The target was a DUF3168 domain-containing protein from Rhizobium rosettiformans.

Target sequence: MPSITPTLALSILDTITSKVDEGSAGDAVLRIYSAGTTPPTNVNDALTDQVLLIEFVLPNPAFNAATDADPTYVEAIAAAIANIPAAATGDAAFARVFNRDGEALWQSSVGETGGTEEVLLSSKSVTKDVETTVINANARYPKDA

Starting minibinder sequence: SNRVEAQFNFDFSPLSAEGRSLLRDNGFDPFFEDEEVSEEEEEEGLEEIEPYLKAVIDRFLRQ

Predicted complex (target, then binder):
Amino acid sequence: MPSITPTLALSILDTITSKVDEGSAGDAVLRIYSAGTTPPTNVNDALTDQVLLIEFVLPNPAFNAATDADPTYVEAIAAAIANIPAAATGDAAFARVFNRDGEALWQSSVGETGGTEEVLLSSKSVTKDVETTVINANARYPKDA
Amino acid sequence: SNRVEAQFNFDFSPLSAEGRSLLRDNGFDPFFEDEEVSEEEEEEGLEEIEPYLKAVIDRFLRQ
């Protein structure tokens, strides 16, 4: 595998994160879902019995420009995301990010604080009407493969 | 005191199967999108195919 320049890594990450801002119908969102009977493994899989537990509204732009401040990756820090009360009670399993036209862009696993998943909650047992606060949000792309 | 805190770290690394699958599923794998757009847009659509080129580079970084 070729290594890439920091300039190319920055461009790749900015290209990915800027997709979130595409569209004109509404706001980009991050939605957290229950597993359902068969958890989807592909963002293109249709949802069936998964329950929407939390829907975060993402700013526009959702991410700041990528920066080269780490020897191993470039990073884009998300703009501040407002607190949101949970829409339903359930056990969180995965998340999807949607652009401003409601098109799904990627899917991430959900875990608890200290885990290895991309979305970490202090508790995966979500309770309706309980507020969730986003305390950190970022996207990364490696400089050295 | 029972408030839920969330942290998001979206790692788009092609070094993992999960990272590659995430990028591929979000249209950054040109092998899936080439079947619909590649032949018609090769000459004039370099800017329109830039996401494809970046996905190909990502794929090379994985290996």

All structures, and every judgment of whether a mutation helped or hurt binding, were computed rather than measured.

The first candidate combined R20Y, in the binder's first helix, with E33I, in a loop. Neither original residue had a lasting contact with the target. The model output was greatly improved binding, and both mutations entered the parent sequence. The binder shifted, and its Tyr20 lay against target Ile4, Leu8 and Ala145 while hydrogen-bonding to Tyr141. Binder Ile33 made no consistent contact. An aromatic ring probably suited this nonpolar patch, although neither mutation was tested alone.

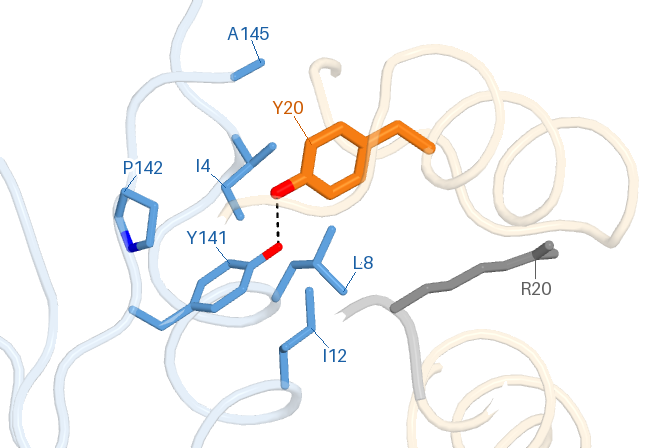
R20Y near target Ile4, Leu8 and Tyr141, with the old binder overlaid on the new pose, the old side chain gray, the new one orange and target residues blue. Each close-up shows one of several predicted models, with close polar atoms joined by dashes; the description keeps to bonds found in a majority of the models.

L15A and I57T altered both binder helices. Leu15 had made a backbone hydrogen bond to target Tyr141, and Ile57 had rested on target Ile12 and Thr15. Versus the parent sequence, the pair was predicted to bind worse and was dropped. The pose moved and both positions lost their contacts, suggesting that the smaller side chains could not hold the helices in place.

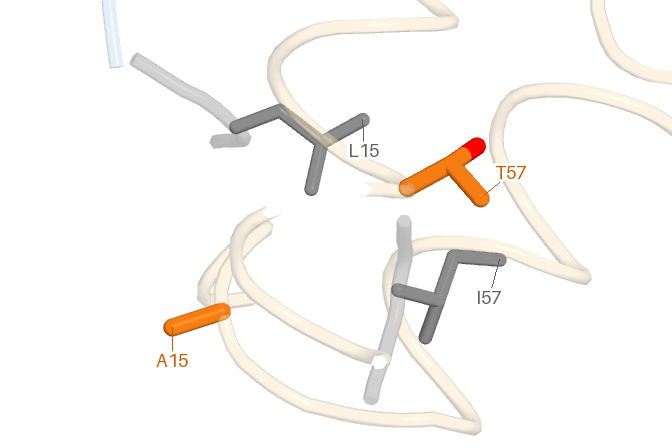
I57T and L15A, with the old binder overlaid on the new pose and no target residue near enough to draw.

Q7E fell in the binder's strand, where Gln7 paired its backbone with target Leu120 and touched Ile135 and Asn136. The predicted consequence was essentially preserved binding, and the parent sequence stood. Glutamate kept the same contacts, probably because it resembles glutamine in shape.

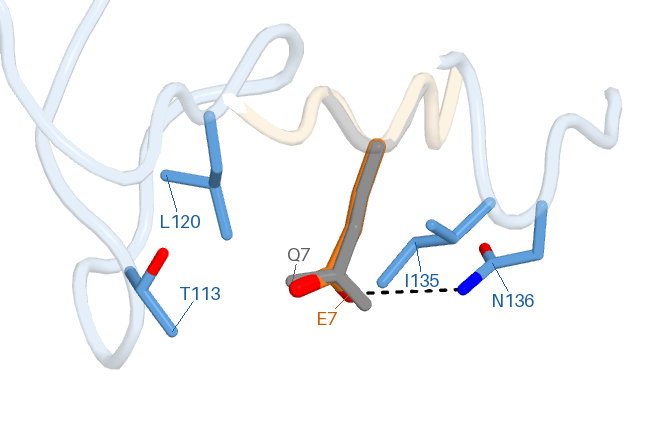
Q7E beside target Leu120, Ile135 and Asn136.

V4I and E5Y came earlier in that strand. Binder Val4 had touched target Leu121 and Thr132, and Glu5 had touched target Ile135, with both forming backbone hydrogen bonds. Modelling returned improved binding, and both mutations were carried forward. Those bonds survived, while the isoleucine also reached target Val126 and Val130, and the tyrosine lay across Ser122, Thr133 and Ile135. Broader coverage of the target's strands was the likely benefit, though either mutation could have supplied it.

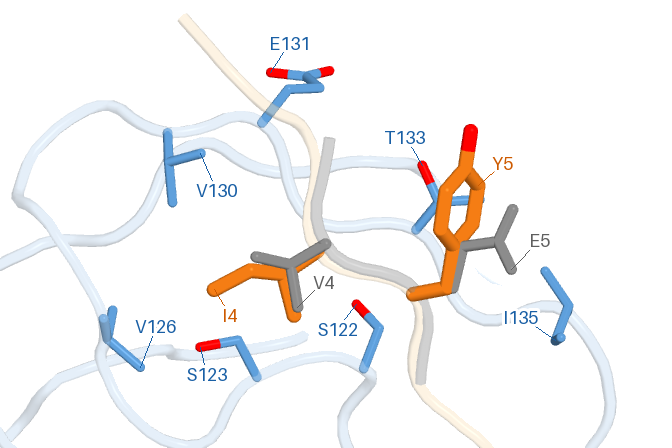
V4I and E5Y among target Ser122, Val126, Val130, Thr133 and Ile135.

Q7E was next combined with E50Q. Binder Gln7 still lay by target Ile135 and Asn136, whereas Glu50, in the second helix, had no regular partner. Against the parent sequence, this candidate was expected to bind about equally well and was not retained. Position 7 kept its contacts, and binder Gln50 hydrogen-bonded to target Thr15, an exposed bond that perhaps offered little over bonding to water.

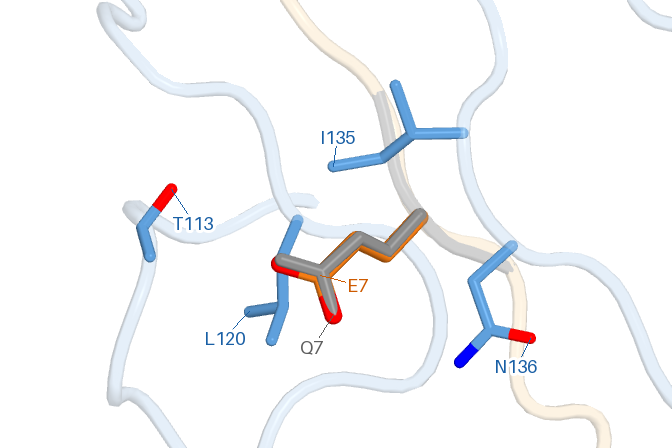
Q7E with target Leu120, Ile135 and Asn136.

D58S replaced an aspartate in the binder's second helix that formed a salt bridge with target Lys19. The computed consequence was weakened binding, so Asp58 stayed. Serine still hydrogen-bonded to the lysine, but apparently could not make up for the missing negative charge.

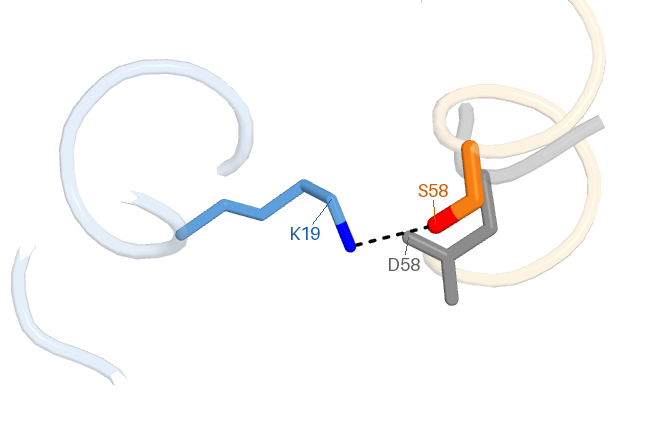
D58S next to target Lys19.

G19V changed a glycine in the binder's first helix that had no persistent target contact. The model indicated improved binding, and the mutation joined the parent sequence. Valine reached target Ile12, plausibly filling a hydrophobic gap and stiffening the helix. The hydrogen bonds from binder Leu15 and Tyr20 to target Tyr141 disappeared, so they seemed dispensable.

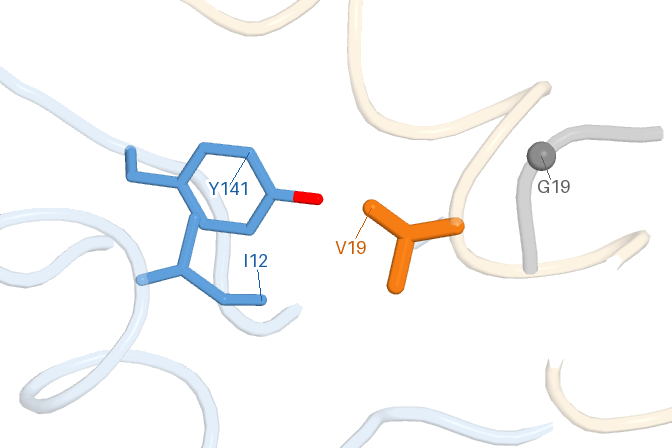
G19V near target Ile12 and Tyr141, with the old binder overlaid on the new pose.

F8A removed a ring from the binder's strand that sat among target Leu30, Phe56, Ile81, Val119, Val134 and Ala137. Relative to the parent sequence, predicted binding was about equal, and the mutation was not adopted. Alanine touched only Ala137 of that pocket but kept the backbone bonds to target Asn136 and Asn138. Strand pairing may have sufficed, although the contacts did not explain why so much burial was expendable.

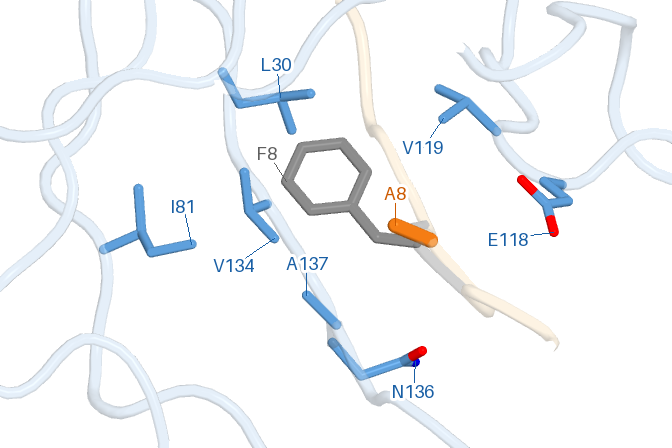
F8A amid target Leu30, Ile81, Val119, Val134 and Ala137.

K54E was paired with D58S in the second helix. Binder Lys54 had only grazed target Thr15, and Asp58 had its salt bridge to target Lys19. The predicted result was roughly preserved binding, leaving the parent sequence unchanged. Binder Ser58 hydrogen-bonded to Lys19, while Glu54 took over the salt bridge despite lying near target Glu22. Since D58S alone had fared worse in an earlier parent, the lysine seemed to favor an acidic partner from either position.

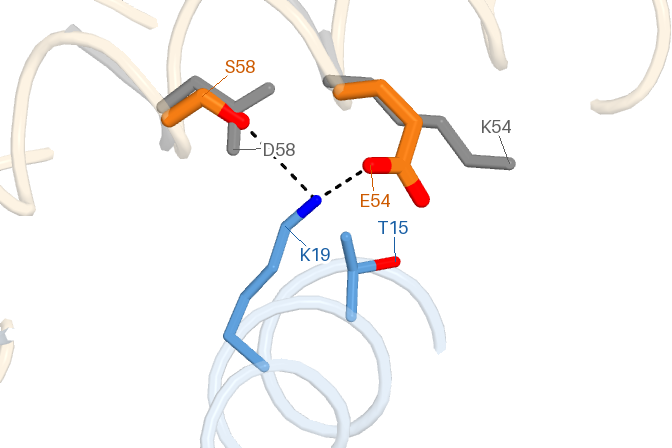
K54E and D58S beside target Thr15 and Lys19.

F10Y and L15M were tested together. Binder Phe10 extended from the strand into a pocket including target Leu30, Phe63, Val97, Trp106 and Val119, while Leu15 touched target Ile16 and Tyr141. The model output was severely impaired binding, and the candidate was rejected. Methionine kept leucine's partners, but tyrosine lost Phe63 and Val97. A hydroxyl in this hydrophobic pocket was the likelier cause, though it was not isolated.

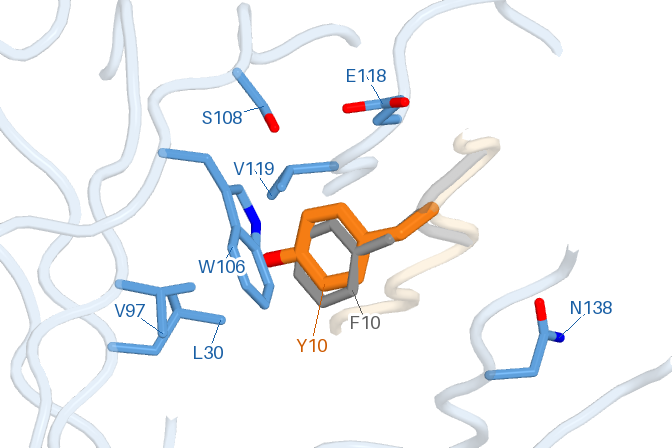
F10Y among target Leu30, Val97, Trp106 and Val119.

E42T and Q63M altered the binder's second helix and C-terminus. Glu42 had hydrogen-bonded to target Thr5 and Thr7, while Gln63 brushed target Asn42, Val43 and Asn44. Compared with the parent sequence, the pair was predicted to bind worse and was set aside. Threonine gained contact with target Leu8 but lost the hydrogen bond to Thr7, and methionine remained peripheral. Backbone bonds from binder Phe31 and Ile33 also vanished, suggesting a looser hold on the target's N-terminal segment.

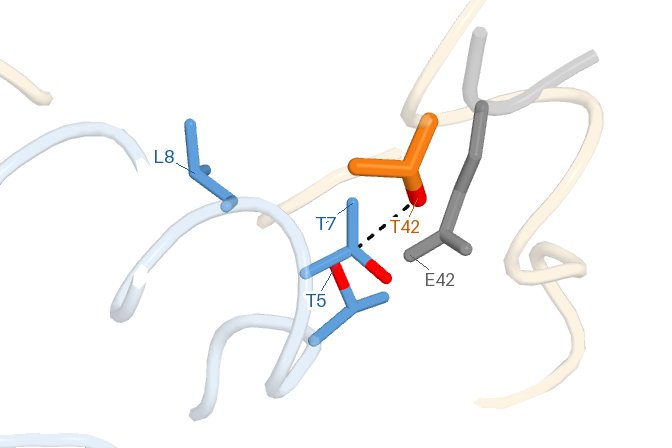
E42T near target Thr5, Thr7 and Leu8.

I57K and L61E put charges in the binder's second helix and the loop after it. Ile57 had covered target Ile12, Thr15 and Ile16, and Leu61 had leaned on target Lys19 and Trp106. The modelled consequence was greatly weakened binding, and neither was kept. The new lysine lost both isoleucines, and the glutamate left Trp106, forming a salt bridge with target Lys19 close to the like-charged Glu22. That bridge probably could not repay the lost hydrophobic contact.

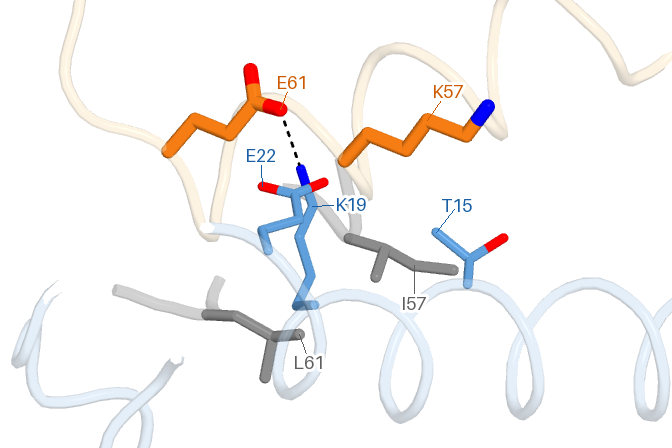
L61E and I57K near target Thr15, Lys19 and Glu22, with the old binder overlaid on the new pose.

Q7E was then tried alone in the updated parent sequence, where Gln7 still met target Leu120, Ile135 and Asn136. The model reported essentially unaltered binding, so glutamine remained. The contacts were again the same, suggesting indifference to a negative charge here.

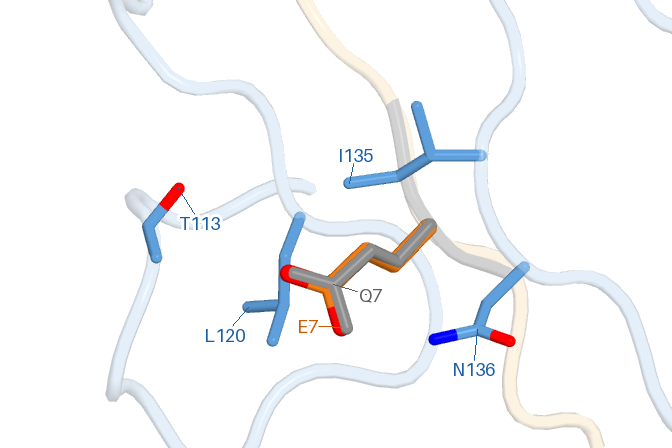
Q7E alongside target Leu120, Ile135 and Asn136.

I4L and L23M exchanged hydrophobic residues in the binder's strand and first helix. Ile4 had contacted target Leu121, Val126 and Val130, and Leu23 had touched target Leu8. Versus the parent sequence, the candidate was expected to bind about as well and was not taken forward. The new leucine traded the valines for target Ser123 and Thr132, and methionine kept Leu8. Both sites appeared to tolerate modest changes in nonpolar shape.

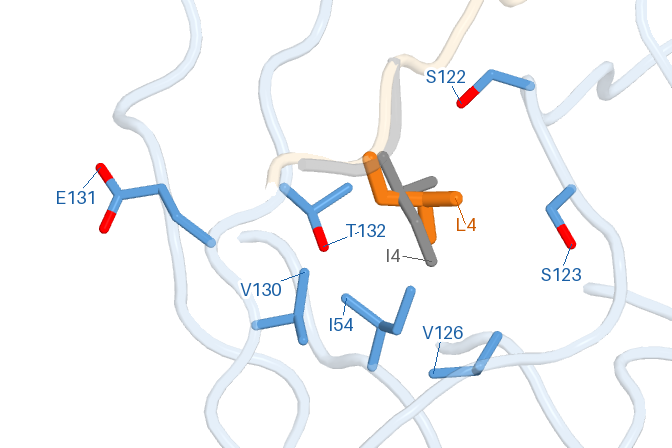
I4L among target Ser123, Val126, Val130 and Thr132.

E42F and Q63N replaced the binder glutamate bonded to target Thr5 and Thr7 and the glutamine loosely adjoining target Asn42. The predicted consequence was weakened binding, and both were discarded. Phenylalanine touched Thr5 without any hydrogen bond, while asparagine gained a backbone bond to target Asn42. Both replacements of Glu42 had lost the bond to Thr7, a plausible shared cause, although each came with a change at position 63.

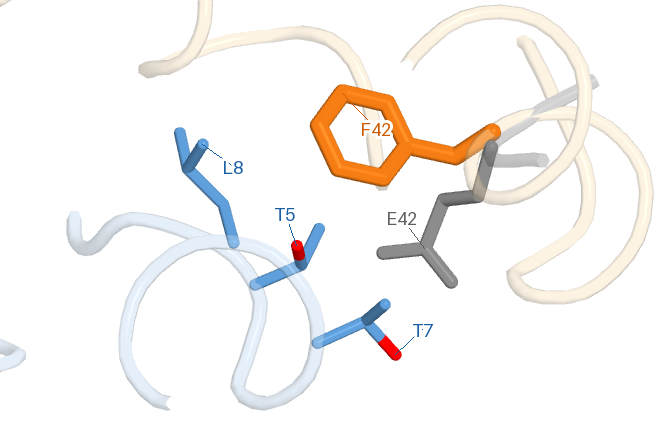
E42F near target Thr5, Thr7 and Leu8.

Q7V placed a branched side chain in the binder's strand, where Gln7 adjoined target Leu120, Ile135 and Asn136. The computed outcome was impaired binding, and the parent sequence stood. Valine kept those partners, so local contacts offered no explanation. Farther away, binder Val19 and Leu23 lost touch with target Ile12 and Leu8.

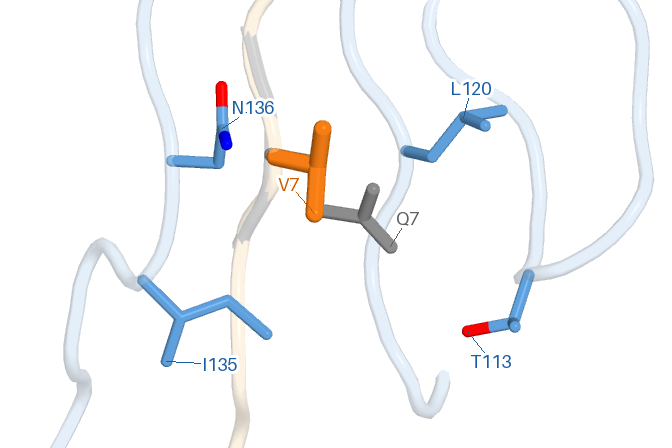
Q7V beside target Leu120, Ile135 and Asn136.

S13A removed a hydroxyl at the start of the binder's first helix, where Ser13 rested against target Pro142. Against the parent sequence, it was predicted to bind far worse and was rejected. Alanine only skimmed target Tyr141 and Pro142, and binder Val19 lost target Ile12. These changes seemed small for such an effect, but serine often caps helices and may have helped position this one.

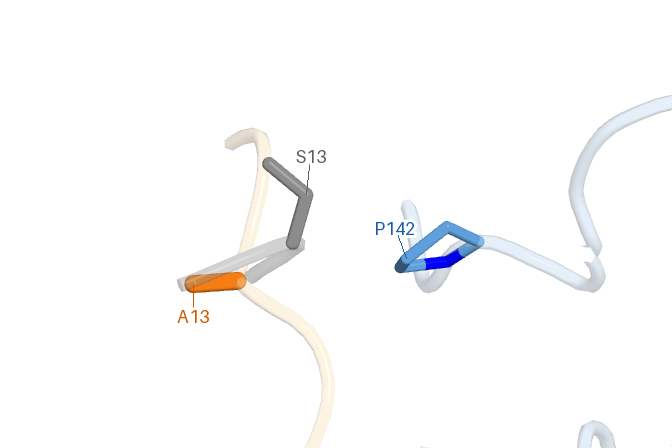
S13A next to target Pro142.

The best design overall carried V4I, E5Y, G19V, R20Y and E33I. It was predicted to bind far better than the starting design, with a confidently modelled interface.

Final sequence: SNRIYAQFNFDFSPLSAEVYSLLRDNGFDPFFIDEEVSEEEEEEGLEEIEPYLKAVIDRFLRQ

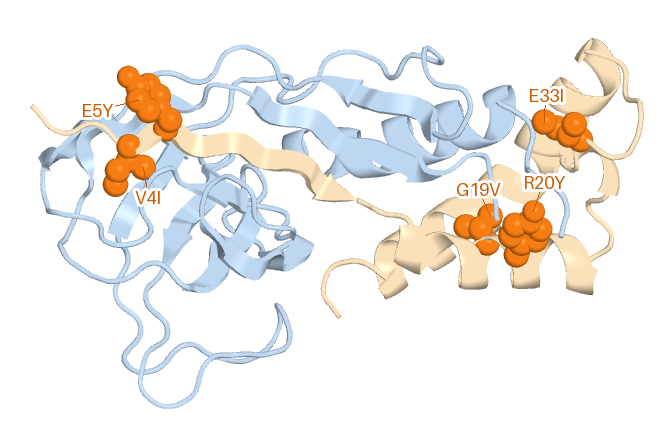
The final complex, with the target pale blue, the binder pale orange and side chains that differ from the start as orange spheres.

Overall, the predictions favored a binder strand, spanning positions 4 to 12, that paired its backbone with target Glu118 to Ser122 and Glu131 to Arg140. It did well with an aliphatic residue at 4, tyrosine at 5, glutamine or glutamate at 7 and phenylalanine at 10, while the ring at 8 was optional. Along the target's N-terminal segment and helix, the favored binder residues were hydrophobic at 19, 23, 57 and 61, with tyrosine at 20. The preferred polar residues were binder Ser13, Glu42 facing target Thr5 and Thr7, and an acid at 58 or 54 facing target Lys19.

The predictions argued against valine at binder position 7, alanine at 13 and leaving target Lys19 without an acidic partner. On the less certain evidence of paired mutations, they also disfavored tyrosine at 10, replacing Glu42, shrinking Leu15, and polar or charged residues at 57 and 61.